# Reshaping a minibinder against a Type VI secretion protein

A leucine sat on a helix of the target, a Type VI secretion protein from Pseudomonadota, with arginines nearby and a tyrosine on a neighboring strand. Facing this surface was a helical minibinder of 91 residues. Every structure and binding effect described here was computed, and experiments would be needed to confirm them.

Target sequence: MPIVDLVQRNEARRPPEDQRFLLSSFPAPDNDQPPRLVISAPALGALPPRPYLAISCESKISRLQLVLDEPAKPNKIRIQLFKDERPVSAAYQWQVLDDAGLVVDAGRGLQAISLLRNMGGGQRLRLESDYPRLHGLVFDAEGLGELIEQERQACRW

Starting binder sequence: SLEELKRILKEAISSMSKKERKKFKKMVEKALEKAKEGDKQEDGDKHQDIAEVIEDNLEDKEVALELYEQVLFMSPEEALRIILEEVEKAL

Predicted structure:
Amino acid sequence: MPIVDLVQRNEARRPPEDQRFLLSSFPAPDNDQPPRLVISAPALGALPPRPYLAISCESKISRLQLVLDEPAKPNKIRIQLFKDERPVSAAYQWQVLDDAGLVVDAGRGLQAISLLRNMGGGQRLRLESDYPRLHGLVFDAEGLGELIEQERQACRW
Amino acid sequence: SLEELKRILKEAISSMSKKERKKFKKMVEKALEKAKEGDKQEDGDKHQDIAEVIEDNLEDKEVALELYEQVLFMSPEEALRIILEEVEKAL
């Protein structure tokens, strides 16, 4: 199942008054594989359709991705992530995945894990980007560190 | 720290065969040449290139992550030169 569909399912379960990151576990396509973990939150202040920030674990591979409300035009988007106004990393180009252009991916496992290790313990995540639709997006990161710890254990990193 | 980077590198390289070390060396050389092409790439993009080299050559995820985190504290060119030096010592 594509990450866009899993994020939509996760977000359909969201309590209306809580915009914090929400963790769900979904059955694998094959019964002999572990469940897929998805952690997602919407961009604050936007009404659907809106972007989401998603963390997932599937087959021991961690991903950090933006799930867009409409296809991106470029195939690479420069992003810098901030936690409580301090950079989590230097800015770099994230890849727009070929599948419909709705997923902007932070990179292979090391790049994702490096960001994930530093994303918890704060109140807000904010993006800076060369793509106007993503520039300035904010996410409520209260409690995110506890969810990332669950993903770390499931993805074994 | 430079000393911690070298310690992690020696551990990772010691687990590689000679064939694997030669492959790693070639990929590090290619990344270093690309990093030297100058101002068109920012450090974050060059660090991302180093992450790909590490991930392609180190199968131990914990060691790879520790190595990459040390790389992030230095310039991409400096990290690549140190990595190249260490793999060359092991060949």

In the starting model, binder helix 3 and the loop before it reached the target's strand residues R78, Y92 and Q93. Binder helices 3 and 4 shared the target's L110, and helix 4 extended along I113, S114 and R117. Each mutant was made from the running best, initially the starting design, and compared with it.

## D45→W

The substitution D45→W, in binder helix 3, was predicted to diminish binding severely. The aspartate had formed a salt bridge with target R78, rested against Y92 and hydrogen-bonded to the backbone of Q93. With tryptophan, no reliable binding arrangement emerged. A large neutral ring cannot pair with arginine as a carboxylate does, and it may also have crowded the strand.

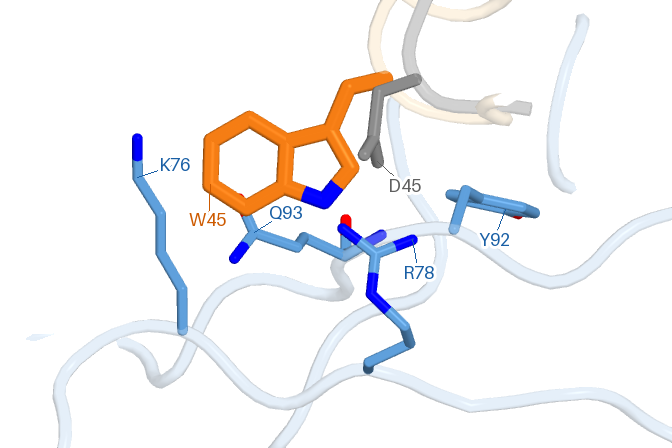
D45→W, laid onto the earlier design's pose near target K76, R78, Y92 and Q93; in close-ups the old side chain is gray, the new one orange and the target's residues blue. Each close-up shows one of several predicted models, with close polar atoms joined by dashes; the text follows the consensus of the predictions, so the two can differ.

## Q48→M and L65→F

Together, Q48→M in helix 3 and L65→F in helix 4 were predicted to be harmless, with no clear benefit. Methionine lay against target Y92 and Q111, as glutamine had, and phenylalanine covered the leucine's partners, L110, I113 and R117. Binder Y68 gained a hydrogen bond to target Q111 while some peripheral packing disappeared. Similar coverage plausibly explained the similar ranking, and the starting design was kept.

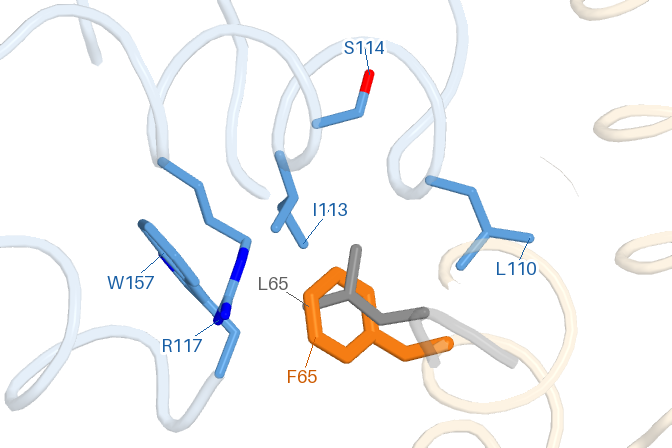
L65→F with target L110, I113, S114, R117 and W157.

## A51→V and I54→M

A mutant combining A51→V and I54→M, both in helix 3, ranked far lower. Both original residues had touched target L110, and the alanine also met Q111. The mutant could not be placed on the target with confidence. Valine's branched side chain may have needed more room than the interface offered, or flexible methionine may have fitted less well than isoleucine; the pair left this unresolved.

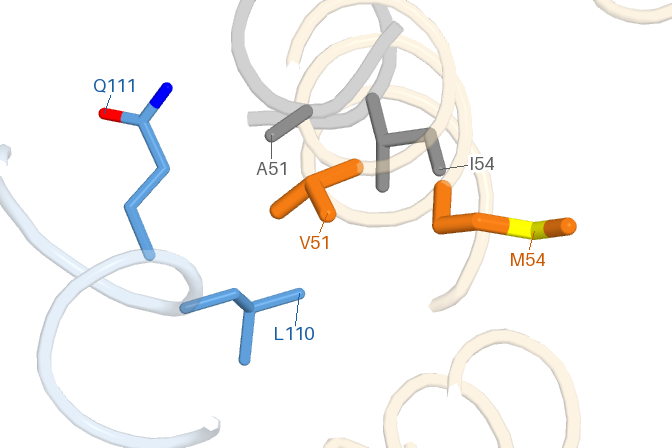
A51→V and I54→M beside target L110 and Q111.

## D45→A

D45→A in helix 3 was computed to be unfavorable. Alanine kept none of the aspartate's contacts with target R78, Y92 and Q93. The binder shifted, and its D43 took over the salt bridge to R78 and the packing against Y92. That replacement may explain why the loss was milder than with tryptophan. Both results suggested that the starting arrangement benefited from an acid at position 45.

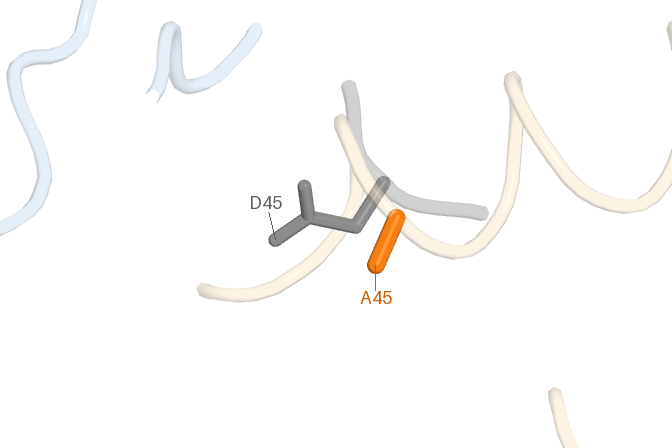
D45→A, with the old binder laid onto the new pose and no target residue near enough to draw.

## H47→Y

H47→Y, also in helix 3, was predicted to boost binding. Histidine had made no lasting contact, whereas tyrosine settled against target Y92, probably benefiting from the broad surface that aromatic rings offer each other.

The binder moved as well. Its D43 replaced E42 and D45 as the partner of target R78, and the backbone at binder Q41 and E42 hydrogen-bonded to target Q93. This mutant became the running best.

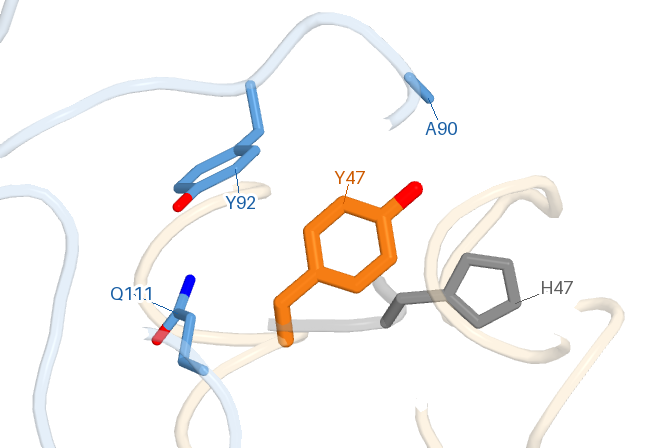
H47→Y with target A90, Y92 and Q111.

## E62→D and F73→L

The helix 4 substitutions E62→D and F73→L were computed to be roughly neutral. The shorter acid lost the salt bridge to target R117. Leucine only grazed the target loop at P87, V88 and S89, where phenylalanine had made firm contact. Elsewhere, binder E42 gained a salt bridge to target K76, which may have offset those losses. The running best was unchanged.

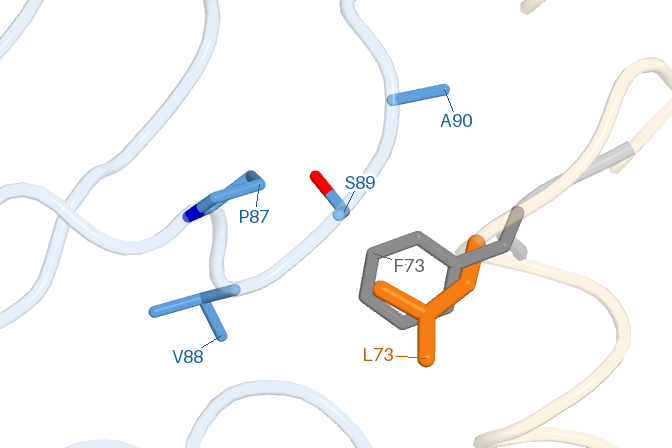
F73→L beside target P87, V88, S89 and A90.

## Q48→M and L65→T

Pairing Q48→M in helix 3 with L65→T in helix 4 was predicted to be harmful. In the running best, Q48 hydrogen-bonded to the backbone of target R108, a bond that methionine's side chain could not make. Threonine touched only R117, giving up the leucine's hydrophobic partners L110 and I113. The binder shifted, separating its D43 from target R78.

Methionine had been tolerated earlier, but alongside a large residue at 65 and in a design lacking that R108 bond. Either substitution could therefore have contributed.

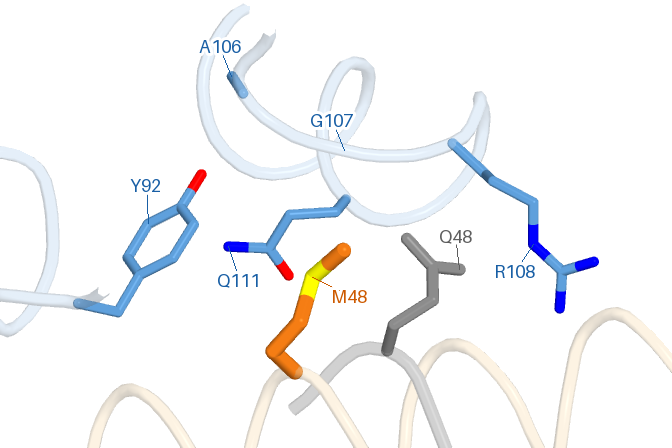
Q48→M with target Y92, A106, G107, R108 and Q111.

## G44→E and Y47→F

G44→E with Y47→F, both in helix 3, was computed to be strongly unfavorable. Glycine had lightly brushed target Y92, Q93 and Q111, and tyrosine had leaned on Y92. The mutant had no dependable position on the target. Since phenylalanine retains the aromatic ring, forcing a charged side chain into glycine's small space seemed the likelier cause, although the missing hydroxyl could also have mattered.

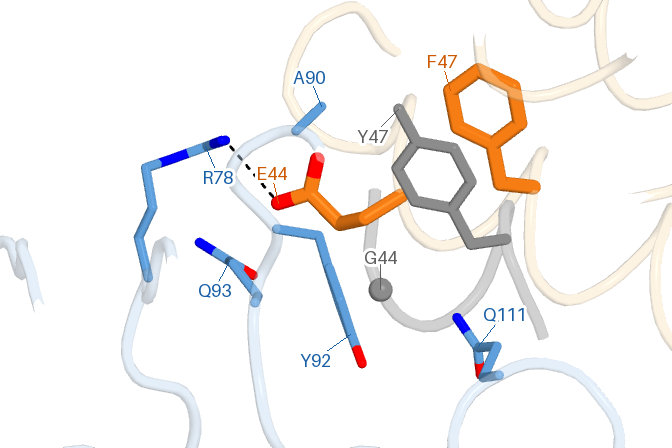
G44→E and Y47→F near target R78, A90, Y92, Q93 and Q111.

## E62→L

With E62→L in helix 4, the binder ranked lower. Leucine exchanged the salt bridge to target R117 for contact with W157. The binder also slid, so that E42 and D45 paired with target R78 in place of D43. Aspartate at 62 had lost the same R117 bridge in a mutant with little net change, so the bridge alone was an incomplete explanation. Removing the negative charge, or the accompanying shift, may have mattered more.

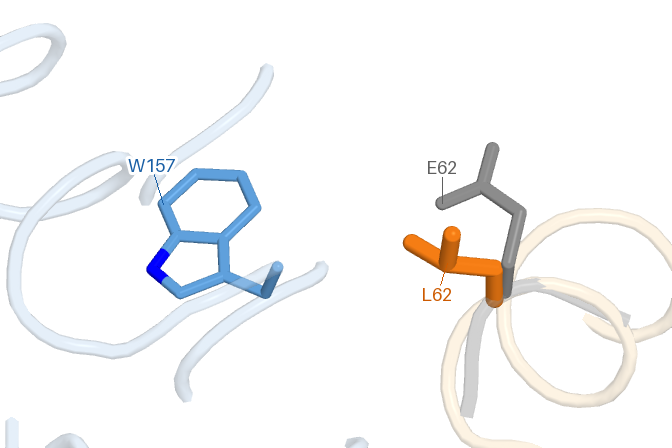
E62→L near target W157, with the old binder laid onto the new pose.

## Q48→A and L65→Y

The combination of Q48→A in helix 3 and L65→Y in helix 4 was predicted to diminish binding. Alanine lost the hydrogen bond to the backbone of target R108 and only skimmed Y92 and Q111. Tyrosine preserved contact with L110, I113 and R117 and added a hydrogen bond to R117. Again the binder shifted, and its D43 let go of target R78. Because position 65 kept its coverage, suspicion fell mainly on the loss of glutamine, though neither substitution was tested alone.

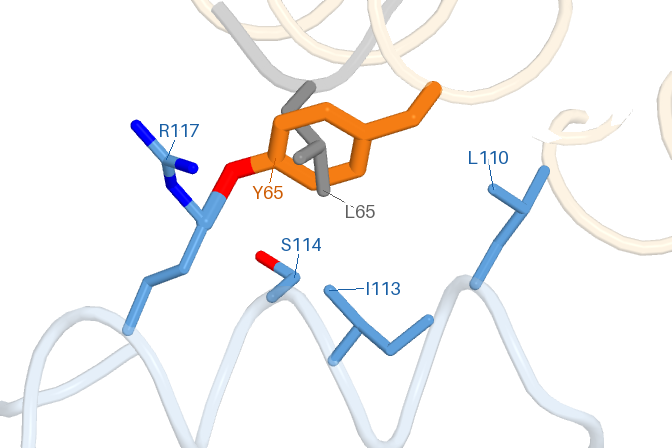
L65→Y with target L110, I113, S114 and R117.

## Q41→D and D43→F

Q41→D, in the loop before helix 3, and D43→F, within that helix, were together predicted to be very harmful. The backbone of Q41 had hydrogen-bonded to target Q93, while D43 had paired with R78 and touched Y92. No trustworthy model of the complex was obtained. Phenylalanine probably deprived the arginine of its acidic partner, and the new aspartate at 41 evidently could not rescue the mutant.

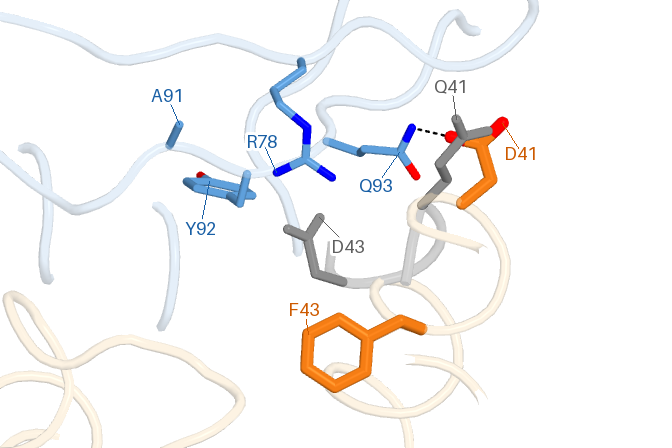
Q41→D and D43→F near target R78, A91, Y92 and Q93.

## Y68→L and L72→H

Two substitutions in helix 4, Y68→L and L72→H, left predicted binding about the same. Leucine at 68 retained target L110 but lost the tyrosine's contacts with Q111 and S114. Histidine at 72 hydrogen-bonded to those very residues, added contact with L115, and kept both the packing against S89 and the backbone bond to A90. One position appeared to compensate for the other, and the running best stayed in place.

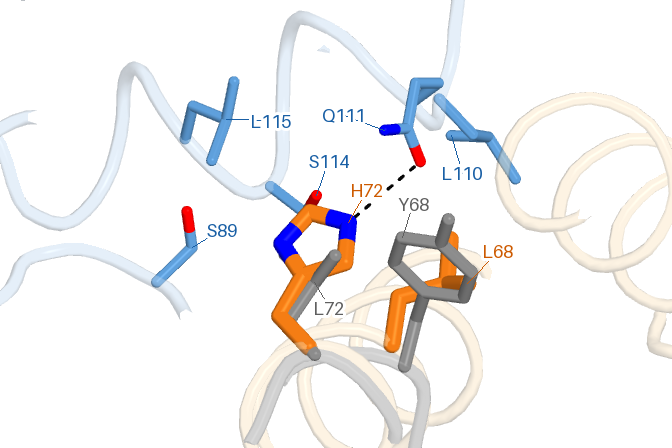
L72→H and Y68→L with target S89, L110, Q111, S114 and L115.

## E69→D and E78→D

Shortening two binder acids, E69→D in helix 4 and E78→D in helix 5, was computed to be favorable. Aspartate at 69 gave up packing against target R117 but kept the salt bridge to it and the hydrogen bond to N118, and gained a hydrogen bond to S114. The shorter side chain may have held its carboxylate better among these polar groups.

Binder position 78 had no persistent target contact in either form, making 69 the more likely, though unproven, source of the gain. Both substitutions entered the running best.

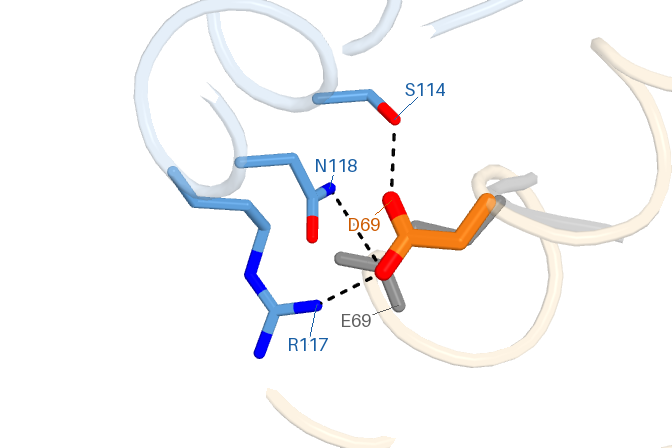
E69→D with target S114, R117 and N118.

## D43→A

On its own, D43→A in helix 3 ranked far lower. The aspartate had been bridging to target R78, touching Y92 and hydrogen-bonding to the backbone of Q93. Without it, the binder's placement became uncertain. Alanine adds no bulk, so crowding was an unlikely cause. Taken with the phenylalanine mutant, this suggested that the carboxylate itself anchored this end of the interface.

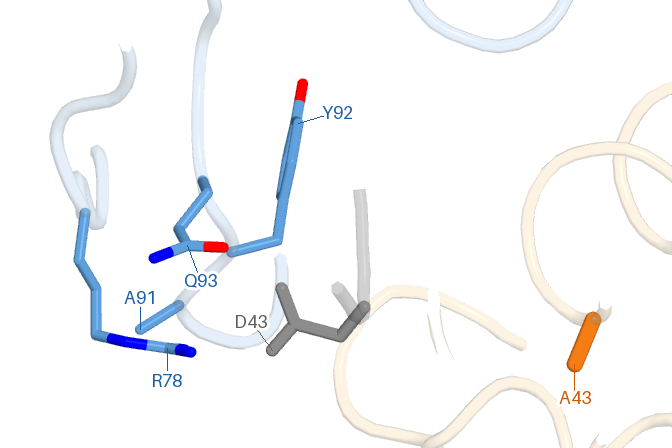
D43→A, laid onto the earlier design's pose near target R78, A91, Y92 and Q93.

## Y47→N and K61→V

A large loss of binding was predicted for Y47→N in helix 3 combined with K61→V in helix 4. Asparagine made no stable contact where tyrosine had met target Y92. Valine rested against W157, which lysine had only brushed. The binder shifted, and E42 displaced D43 as the partner of target R78. This partly reversed the rearrangement seen with H47→Y, pointing to the missing ring, although valine's share remained unknown.

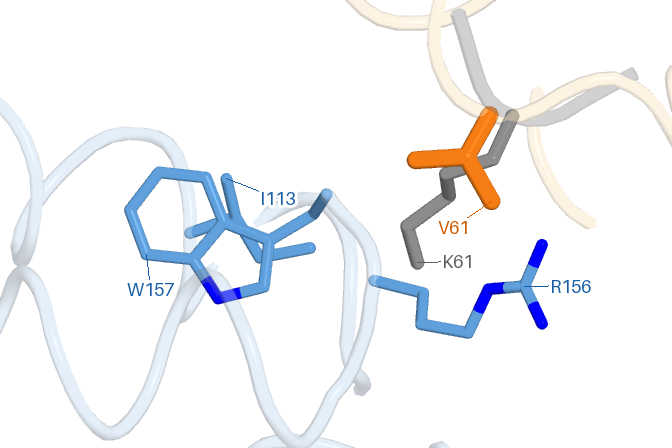
K61→V near target I113, R156 and W157, with the old binder laid onto the new pose.

## Q48→K

The single substitution Q48→K in helix 3 was computed to be highly unfavorable. Glutamine had lain along target R108 and hydrogen-bonded to its backbone; lysine touched Q111 instead. Binder D43 also lost its contact with target Y92. Besides forfeiting the hydrogen bond, lysine brought a positive charge near an arginine, which may explain why it fared worse than the mutants carrying uncharged methionine or alanine here.

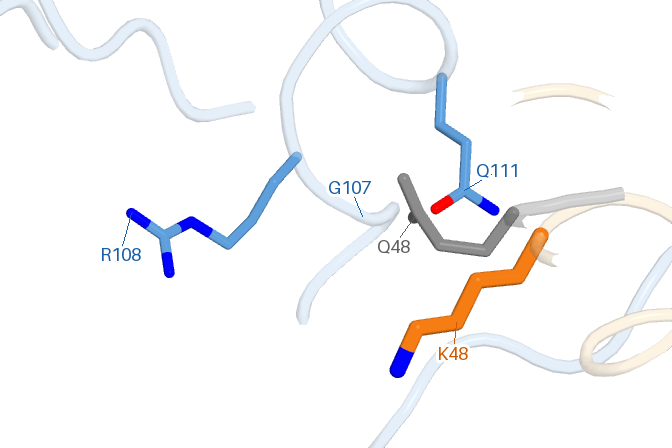
Q48→K with target G107, R108 and Q111.

## Q41→S and A51→G

Q41→S in the loop and A51→G in helix 3 were jointly predicted to be helpful. Glutamine at 41 no longer had a steady contact in the running best, whereas serine's backbone hydrogen-bonded to target K76. Alanine had grazed L110 and Q111, and glycine grazed only L110.

Binder G44 gained a backbone hydrogen bond to target Q111 and binder L72 reached L115, while binder E55 lost its bond to the L110 backbone. Smaller side chains may have let the binder seat more closely, but their separate effects were unknown. Both were carried forward.

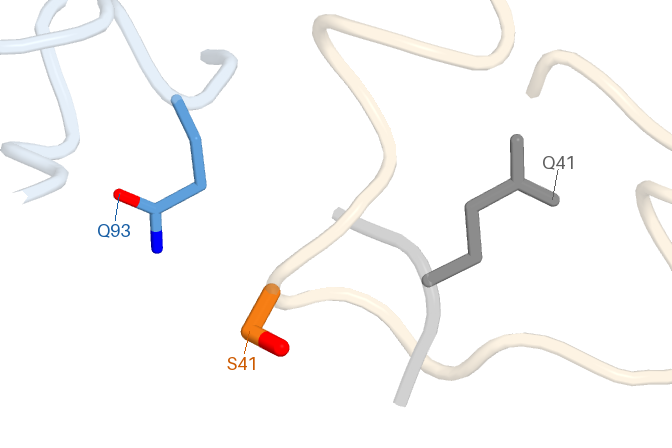
Q41→S near target Q93, with the old binder laid onto the new pose.

## The resulting design

The best design overall carried Q41→S, H47→Y, A51→G, E69→D and E78→D. It ranked far higher than the starting design, and its interface was predicted with confidence.

Final binder sequence: SLEELKRILKEAISSMSKKERKKFKKMVEKALEKAKEGDKSEDGDKYQDIGEVIEDNLEDKEVALELYDQVLFMSPEDALRIILEEVEKAL

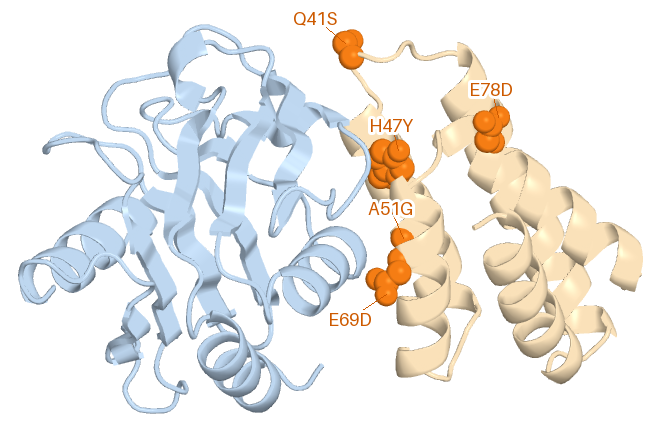
The whole final complex, with the target pale blue, the binder pale orange and the side chains that differ from the start as orange spheres.

## What the target asked of a binder

Along the target's strands, the predictions favored an acid at binder position 43 to pair with R78, and tyrosine at 47 against Y92. Binder D45 ended up paired with target K76. Glutamine was preferred at 48, where it could hydrogen-bond to the backbone of target R108.

Around target L110, the models favored hydrophobic cover from binder I54, L65 and Y68, with L72 and F73 extending toward the loop at S89. Phenylalanine at 65, and leucine at 68 with histidine at 72, appeared in tolerated mutants. The polar patch of target S114, R117 and N118 seemed to suit aspartate at binder 69, supported by an acid at 62.

The predictions argued against removing the acid at 43, placing lysine at 48, or making 45 or 62 hydrophobic. With less certainty, because the evidence came from paired substitutions, they also favored keeping a large hydrophobic side chain at 65 and avoiding added bulk at 44 and 51, where helix 3 passed close to the target.